The surface of Saccharomycetales dihydrofolate reductase covered by this nanobody is made of short strands, a helix and the loops beside them, with aromatic side chains set among polar ones. Both the structures and the outcomes described here are computed, so every shift in binding is a prediction rather than a measurement.

Target sequence: MFSCEPGRSLFISHGCLIISARVSSTWLHHIHMIKSLKPVTSVIVAALSPKYGIGAQGKLPWRLKQEMKYFKDVTSAARAGSINAVVMGRKTWESIPKKFRPLPNRLNIVLSRSFSNEEKDGVLYFNSIDSIMSNLAQSNYWYHDKPIDKIFIIGGAEIYNSVMKGDLVDNLLVTNIRYVGNPEAEPVLDTFLDWDMSLWEQSNVSRIREFSDVEFEEGIIKEGDYEYEYTMWERRK

Starting nanobody: DVQLVESGGGLVQPGGSLRLSCAASESIFKNYAMAWYRQGPGEQRELVAVIIALGNTRYADSVKGRFTISRDNAKNMVYLLMSNLRPEDTAVYYCNRNDSSPWGQGTQVTVSS

Here is the predicted structure of the unmutated complex.
Amino acid sequence: MFSCEPGRSLFISHGCLIISARVSSTWLHHIHMIKSLKPVTSVIVAALSPKYGIGAQGKLPWRLKQEMKYFKDVTSAARAGSINAVVMGRKTWESIPKKFRPLPNRLNIVLSRSFSNEEKDGVLYFNSIDSIMSNLAQSNYWYHDKPIDKIFIIGGAEIYNSVMKGDLVDNLLVTNIRYVGNPEAEPVLDTFLDWDMSLWEQSNVSRIREFSDVEFEEGIIKEGDYEYEYTMWERRK
Amino acid sequence: DVQLVESGGGLVQPGGSLRLSCAASESIFKNYAMAWYRQGPGEQRELVAVIIALGNTRYADSVKGRFTISRDNAKNMVYLLMSNLRPEDTAVYYCNRNDSSPWGQGTQVTVSS
């Protein structure tokens, strides 16, 4: 991760991307008018160790309040004047109760091969991940005058596993869950995150804070029969 | 690769109108964002307008309310309707997919009395 923080000396090179607060407003304005930053694309997922289970019969066997808040905070936190986007499959979209969808303060994008490309009621519908990336990540499009800051892939399994095979995703935000209740009551999962962990290196948890600029509890969190920890992974090399 | 051919430029008086056209050579055009750019003498190329596959648009502040981008996916065409033209709109106008090579020849728009 790279950034310019308040009080630091100026970094002009594209390799830094973010300039310190000591740079004059005129100079920063000039740079921003010449070139805009492209959105960073990340997977965000909660998965049960050791097989990285993410569901059973289309549902989650857990309800973790702090993890839900973390998900909301991380996916919602965008640079001032910007908006984040969340990309999900049709089944994941339909699993959100109607009163809670579209997810507020984020551009909601729903993917199904059977869709026509269209916007309805502030939700964007695409028929391929490549079309999503071409229109939203690789173009100079702003949604209602707001640049798109970050794109989050939020499920389901088919989309997670598809995007992890290619080069579309910059980061993985994985909430690593462990069951610690009665072994006889351990949930049986049927849906798993299928990723080649050898391609990814776990970053220090401080990278999540740098990336998202949100507050969250570091280390192991206990809720009911579960323990979990927030992790971030970056592509090796 | 997609070839893009711009047309419709010309000489026009301030306050006048022009409609630019961009013909694409490939049928998969409908799934991509398309944009108009312009480059004045001695200036860097700048974004004028974007239209995504869904039809949603974005405009540069300098042209909002005066220019309209549109697309016809059946014909592989993108259009830029320019109204209330000003001398500062004088530039070569280019159509492009993602601000990437290759670029077309462009079409010259000159706004002068």
């Amino acid at each position: 991760m790279f950034s310019c923080e308040p009080g630091r000396s100026l970094f002009i090179s594209h390799g830094c991307l973010i300039i310190s607060a000591r740079v004059s407003s005129t100079w920063l304005h000039h740079i921003h008018m010449i070139k805009s930053l492209k959105p960073v694309t990340s997977v965000i997922v909660a998965a049960l160790s050791p097989k990285y289970g993410i569901g059973a019969q289309g549902k989650l066997p857990w309800r973790l309040k702090q993890e839900m808040k973390y998900f909301k905070d991380v996916t919602s936190a965008a640079r001032a004047g910007s908006i984040n986007a969340v990309v999900m499959g049709r089944k994941t979209w339909e699993s959100i109760p109607k009163k809670f969808r579209p997810l507020p303060n984020r551009l909601n994008i729903v993917l199904s091969r059977s869709f026509s490309n269209e916007e309805k009621d502030g939700v964007l519908y695409f028929n391929s991940i490549d079309s999503i990336m071409s229109n939203l990540a690789q173009s100079n499009y702003w949604y209602h005058d707001k640049p798109i800051d970050k794109i989050f892939i939020i499920g389901g399994a088919e989309i997670y596993n598809s995007v992890m095979k290619g080069d579309l995703v910059d980061n993985l935000l994985v909430t690593n869950i462990r069951y610690v209740g009665n072994p006889e009551a351990e949930p049986v999962l049927d849906t798993f995150l299928d990723w080649d962990m050898s391609l990814w290196e776990q970053s220090n948890v401080s990278r999540i804070r740098e990336f998202s600029d949100v507050e969250f509890e570091e280390g192991i969190i206990k809720e009911g029969d579960y323990e979990y920890e927030y992790t971030m992974w970056e592509r090796r090399k | 690769d997609v070839q893009l051919v711009e047309s419709g430029g010309g000489l026009v008086q301030p306050g006048g109108s022009l409609r630019l056209s961009c013909a694409a050579s490939e049928s998969i055009f409908k799934n991509y964002a398309m944009a108009w750019y312009r480059q004045g003498p001695g200036e860097q190329r700048e974004l004028v307008a974007v239209i995504i596959a869904l039809g949603n648009t974005r405009y540069a502040d300098s042209v909002k309310g005066r220019f309209t981008i549109s697309r016809d996916n059946a014909k592989n065409m993108v259009y830029l309707l320019m109204s209330n033209l000003r001398p500062e709109d004088t530039a070569v106008y280019y159509c492009n997919r993602n601000d990437s090579s290759p670029w077309g020849q462009g079409t010259q728009v000159t706004v002068s009395s």

Residues are numbered sequentially along each chain, without an antibody numbering scheme. The binder's CDR1 lies against the helix bearing target Ser131, Ser134 and Asn135. Its CDR2 reaches from the strand residues Glu118, Glu119, Leu124 and Phe126 to the loop bearing Asn140, Tyr141 and Trp142. Each mutant is compared with the reference, the best design up to that point.

The CDR1 change p.Tyr32Glu leaves predicted binding essentially unchanged. Tyrosine rests against target Ser134, whereas glutamate only grazes Ser134 and Asn135. The ring's contact appears dispensable, and the starting design remains the reference.

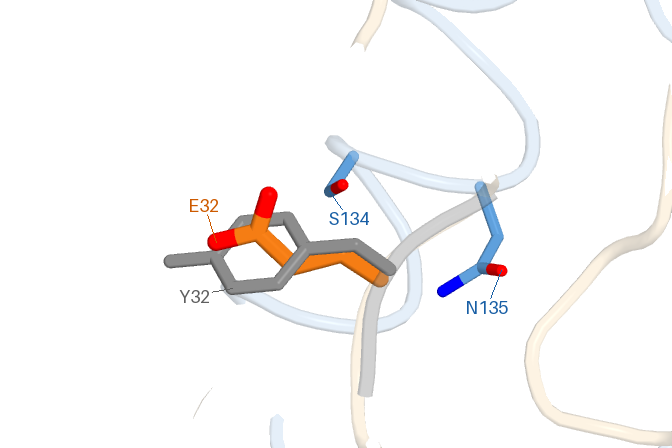
The p.Tyr32Glu change beside target Ser134 and Asn135, with the old side chain gray, the new one orange and target residues blue. These views use one predicted model apiece and draw its polar contacts as dashes; the text counts only contacts that most of the models share.

In CDR2, p.Leu54Phe is predicted to impair binding severely. Leucine nestles against target Asn117, Glu118, Glu119, Leu124 and Phe126, but the mutant cannot be placed reliably on the target. A rigid phenyl ring is probably too bulky for this site.

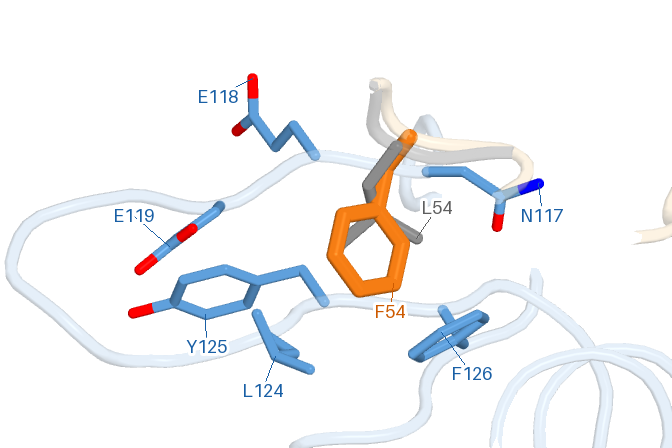
The p.Leu54Phe mutant overlaid on the earlier pose, near target Glu119, Leu124 and Phe126.

Predicted binding is greatly reduced by p.Arg58Tyr, also in CDR2. Arginine lies along target Tyr141 and Trp142 and hydrogen-bonds to the backbone of Asn140. Tyrosine yields no dependable model of the complex, perhaps because a stiff ring cannot reproduce arginine's flexible reach to that backbone.

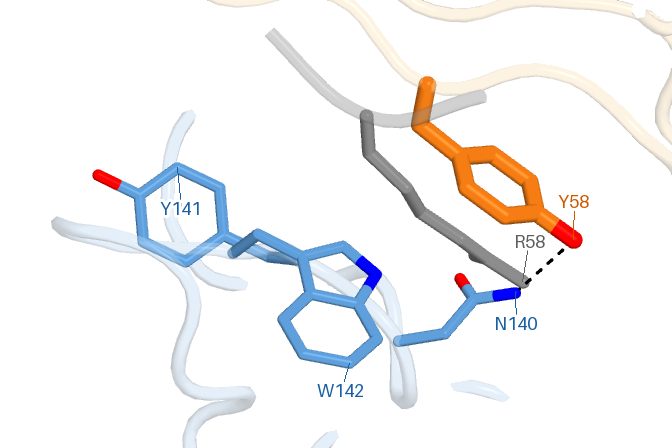
Close-up of p.Arg58Tyr with target Asn140, Tyr141 and Trp142.

The change p.Leu54Val is predicted to improve binding. Valine touches the same target residues as leucine, including Leu124 and Phe126, while binder Asn56 gives up its hydrogen bond to target Glu119 but stays in contact with it. The contacts alone do not explain the gain, although the order of valine, leucine and phenylalanine suggests that a compact side chain fits best. This mutant becomes the reference.

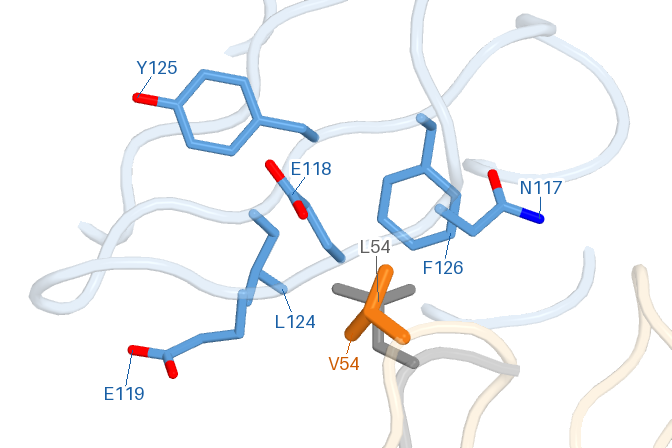
Close-up of p.Leu54Val with target Asn117, Glu118, Glu119, Leu124 and Phe126.

Repeated with Val54 in place, p.Tyr32Glu again makes no appreciable difference to predicted binding. As before, the ring's contact with target Ser134 gives way to a glancing approach to Ser134 and Asn135. The reference keeps its tyrosine.

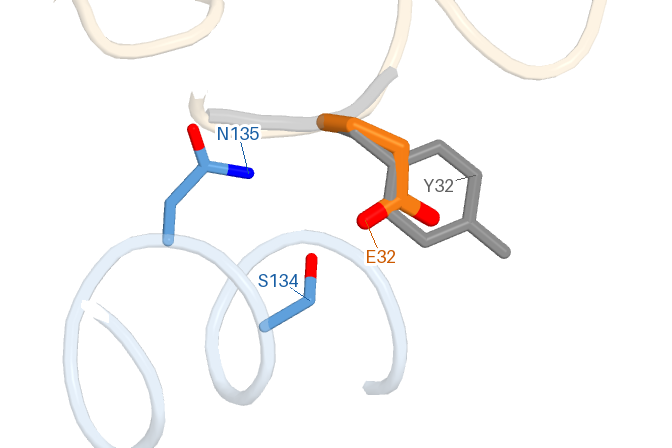
Close-up of p.Tyr32Glu with target Ser134 and Asn135.

With p.Asn31Thr in CDR1, predicted binding stays about level. The side-chain hydrogen bond to target Asn117 disappears and threonine leans on Ser131, while the backbone bonds to Ser131 and Asn135 persist. This position seems to work mainly through its backbone, and Asn31 is retained.

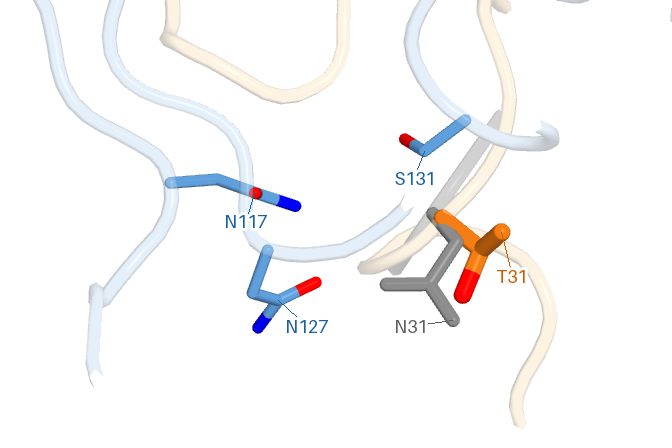
Close-up of p.Asn31Thr with target Asn117, Asn127 and Ser131.

Predicted binding is improved by p.Ala53Leu in CDR2. Leucine preserves alanine's contact with target Asn117 and its backbone hydrogen bond to Asn135, and it also reaches Phe126. Nearby, binder Asn31 loses its bonds to target Asn117 and Ser131 and forms a backbone bond to Ser134. Covering an aromatic ring with a hydrophobic side chain plausibly accounts for the gain. The reference now carries both Leu53 and Val54.

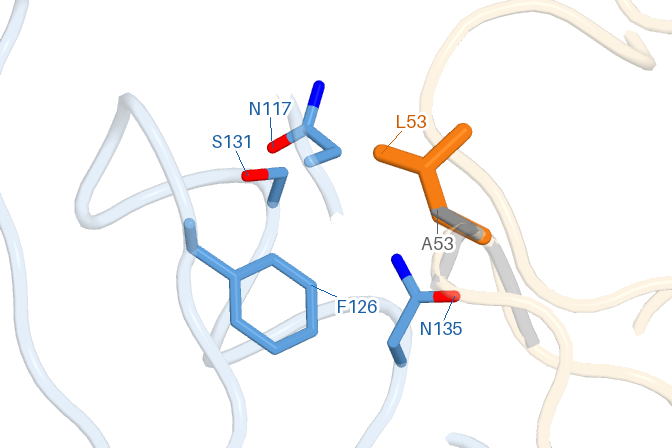
Close-up of p.Ala53Leu with target Asn117, Phe126, Ser131 and Asn135.

The CDR3 change p.Ser101Gly is neutral for predicted binding. Neither serine nor glycine makes lasting contact with the target, so there is little to gain or lose, and serine stays.

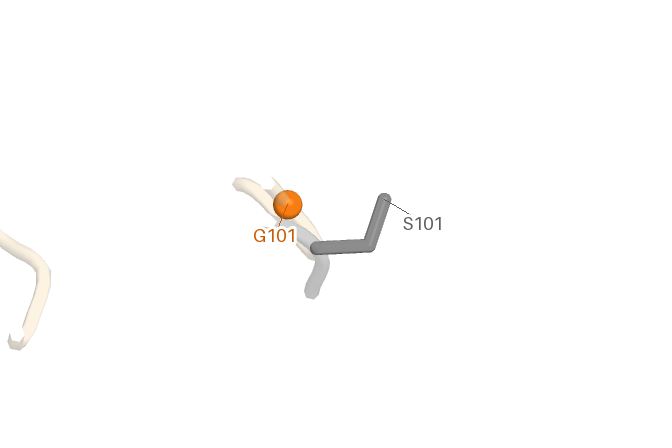
The p.Ser101Gly change with the old binder overlaid on the new pose and no target residue near enough to draw.

Back in CDR2, p.Arg58Phe is predicted to impair binding markedly. Phenylalanine still lies against target Tyr141 and Trp142, but it has no donor for the Asn140 backbone and no positive charge. Contact with the rings is evidently not enough to replace arginine.

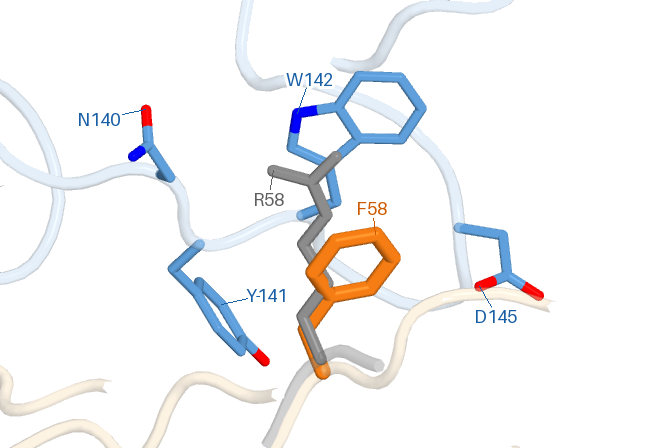
Close-up of p.Arg58Phe with target Asn140, Tyr141, Trp142 and Asp145.

Predicted binding is much the same after p.Tyr32Ser. Like glutamate, serine gives up the ring's contact with target Ser134 and merely brushes Ser134 and Asn135. A small polar residue seems tolerable here but offers no advantage, so the reference stands.

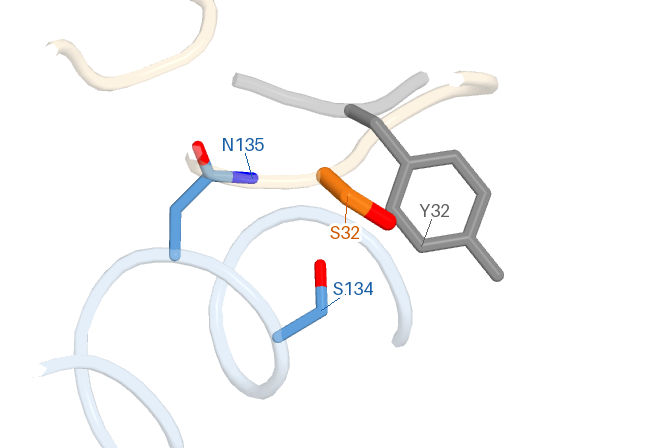
Close-up of p.Tyr32Ser with target Ser134 and Asn135.

For p.Ala33Thr in CDR1, predicted binding is sharply reduced. Alanine sits against target Asn135 and bonds to it through the backbone. Threonine hydrogen-bonds to Asn135 and Gln138 through both backbone and side chain, but the binder's framework residue Tyr37 loses its bond to target Asn140. The larger, branched residue may shift the interface, at a cost its new bonds do not repay.

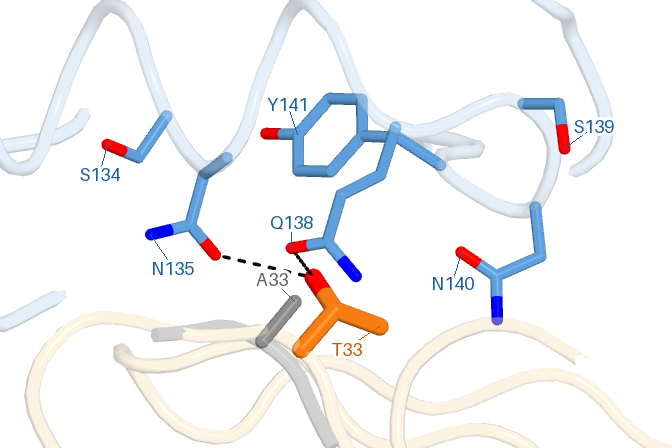
Close-up of p.Ala33Thr with target Asn135, Gln138, Asn140 and their neighbors.

The conservative CDR2 change p.Ile52Val is predicted to impair binding heavily. Isoleucine contacts both target Asn135 and Tyr141, whereas the valine mutant finds no well-defined position on the target. One methylene less may leave the side chain too short to bridge helix and loop.

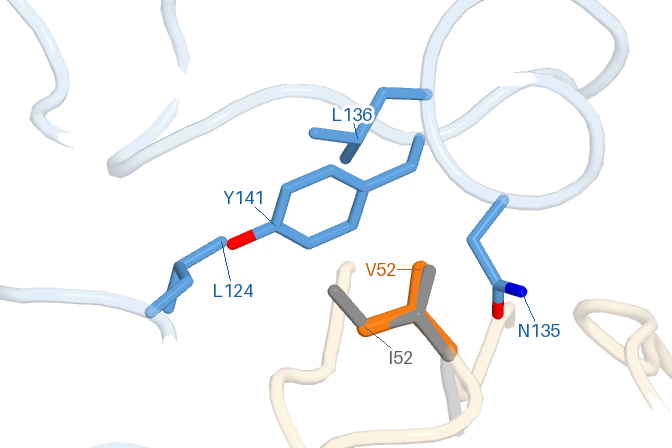
The p.Ile52Val mutant overlaid on the earlier pose, near target Leu124, Asn135, Leu136 and Tyr141.

With p.Arg58Asn, predicted binding is reduced, though less than with either aromatic replacement. Asparagine keeps the contacts with target Tyr141 and Trp142 and bonds to the backbone of Trp142 instead of Asn140. A backbone hydrogen bond thus appears valuable here, with the long, charged arginine supplying it best.

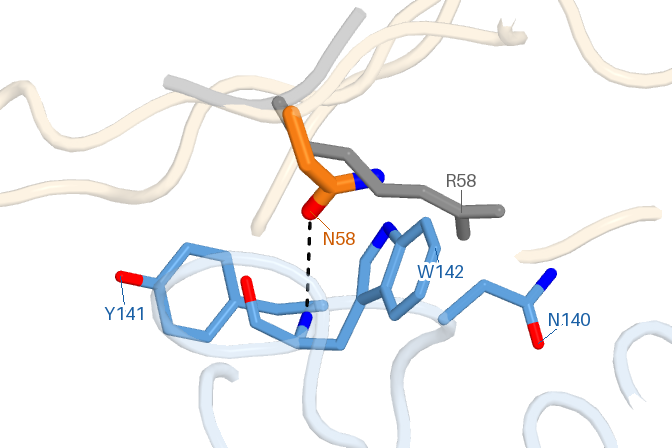
Close-up of p.Arg58Asn with target Asn140, Tyr141 and Trp142.

A large loss of predicted binding follows p.Asn98Tyr in CDR3. In the reference, asparagine only skims target Gln138, whereas tyrosine presses against Ser139 and Asn140. The added contact does not itself explain the loss, though the ring may crowd this polar loop.

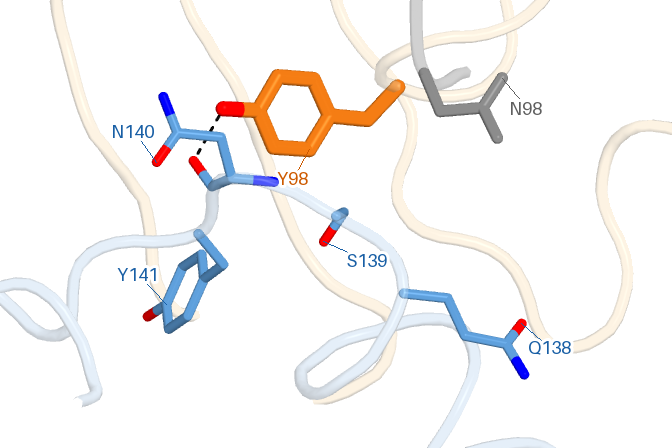
Close-up of p.Asn98Tyr with target Gln138, Ser139, Asn140 and Tyr141.

The change p.Leu53Asn is predicted to impair binding greatly. Leucine covers target Asn117 and Phe126, and with asparagine the arrangement of the complex becomes uncertain. Because the two residues are similar in size and alanine was tolerated earlier, the likely cause is a polar amide where the target favors a nonpolar group.

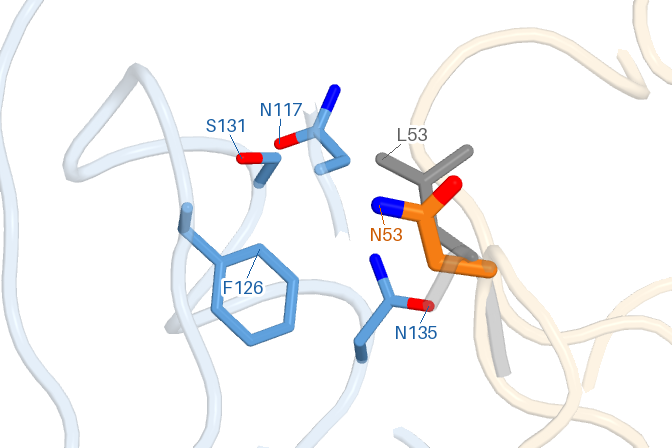
The p.Leu53Asn mutant overlaid on the earlier pose, near target Asn117, Phe126, Ser131 and Asn135.

Predicted binding is drastically reduced by p.Tyr32Leu. Tyrosine's contact with target Ser134 is modest, yet the leucine mutant gives no trustworthy placement. Since glutamate and serine are tolerated, losing the ring is unlikely to be the cause, and the contacts leave this result unexplained.

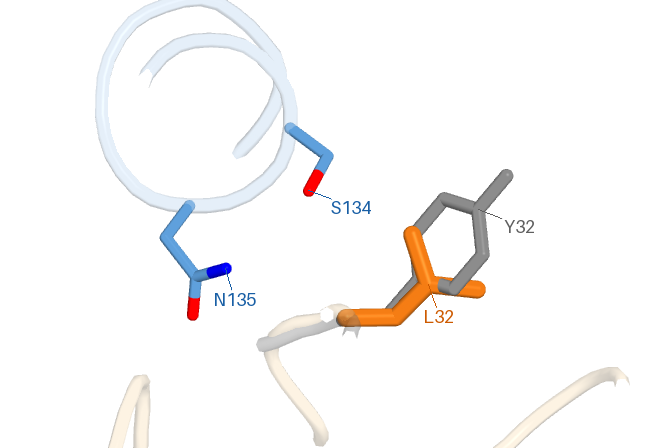
The p.Tyr32Leu mutant overlaid on the earlier pose, near target Ser134 and Asn135.

In CDR2, p.Asn56Ile is predicted to impair binding strongly. Asparagine touches target Glu119 and Tyr141 and hydrogen-bonds to the tyrosine, whereas the mutant has no clear binding orientation. Isoleucine's side chain cannot form that bond and is probably a poor neighbor for a carboxylate.

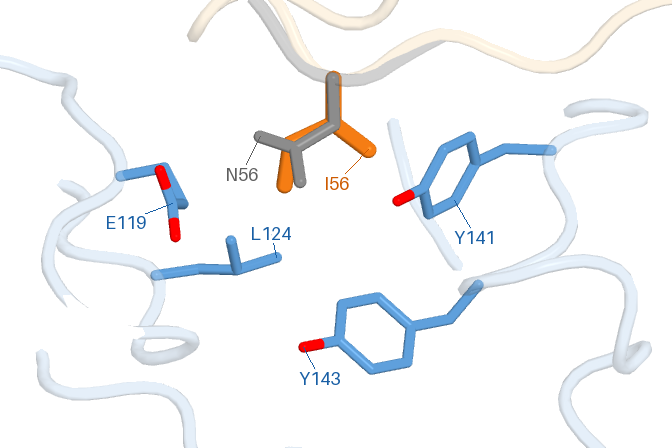
The p.Asn56Ile mutant overlaid on the earlier pose, near target Glu119, Leu124, Tyr141 and Tyr143.

The best design overall carries p.Ala53Leu/p.Leu54Val. Its interface is modelled with confidence, and its predicted binding is greatly improved over that of the starting nanobody.

Final nanobody: DVQLVESGGGLVQPGGSLRLSCAASESIFKNYAMAWYRQGPGEQRELVAVIILVGNTRYADSVKGRFTISRDNAKNMVYLLMSNLRPEDTAVYYCNRNDSSPWGQGTQVTVSS

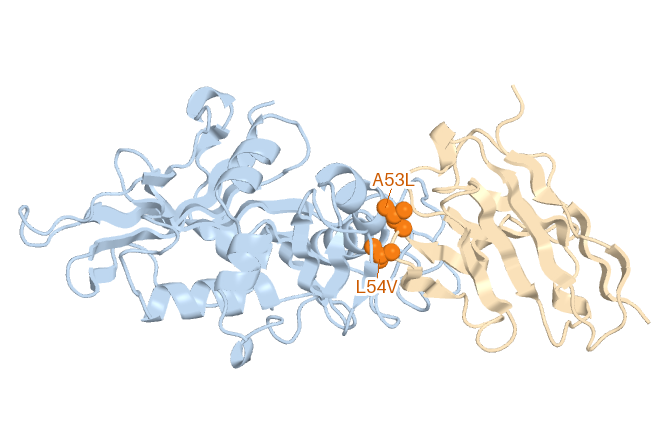
The final complex, with the target pale blue, the binder pale orange and the changed side chains, Leu53 and Val54, as orange spheres.

Against this surface, the predictions favor an interface led by CDR2 and built from closely sized side chains. The patch around target Phe126 and Leu124 suits a hydrophobic leucine at binder position 53 and a compact valine at 54, while Ile52 spans target Asn135 and Tyr141. The target's loop calls for polar partners: Asn56 for Tyr141, and Arg58 for the Asn140 backbone and the adjoining rings. At the helix, CDR1 bonds through its backbone, with a small alanine favored at 33. The framework adds a hydrogen bond from Tyr37 to target Asn140 and a salt bridge from Lys64 to target Asp145, though neither position was varied.

Binder positions 31, 32 and 101 allow some substitution without predicted gain, but leucine at 32 is disfavored. The predictions also argue against aromatic rings at 54, 58 and 98, a shorter side chain at 52, a polar one at 53 and a nonpolar one at 56. Extra hydrogen bonds or contacts, as with Thr33 and Tyr98, do not by themselves improve predicted binding.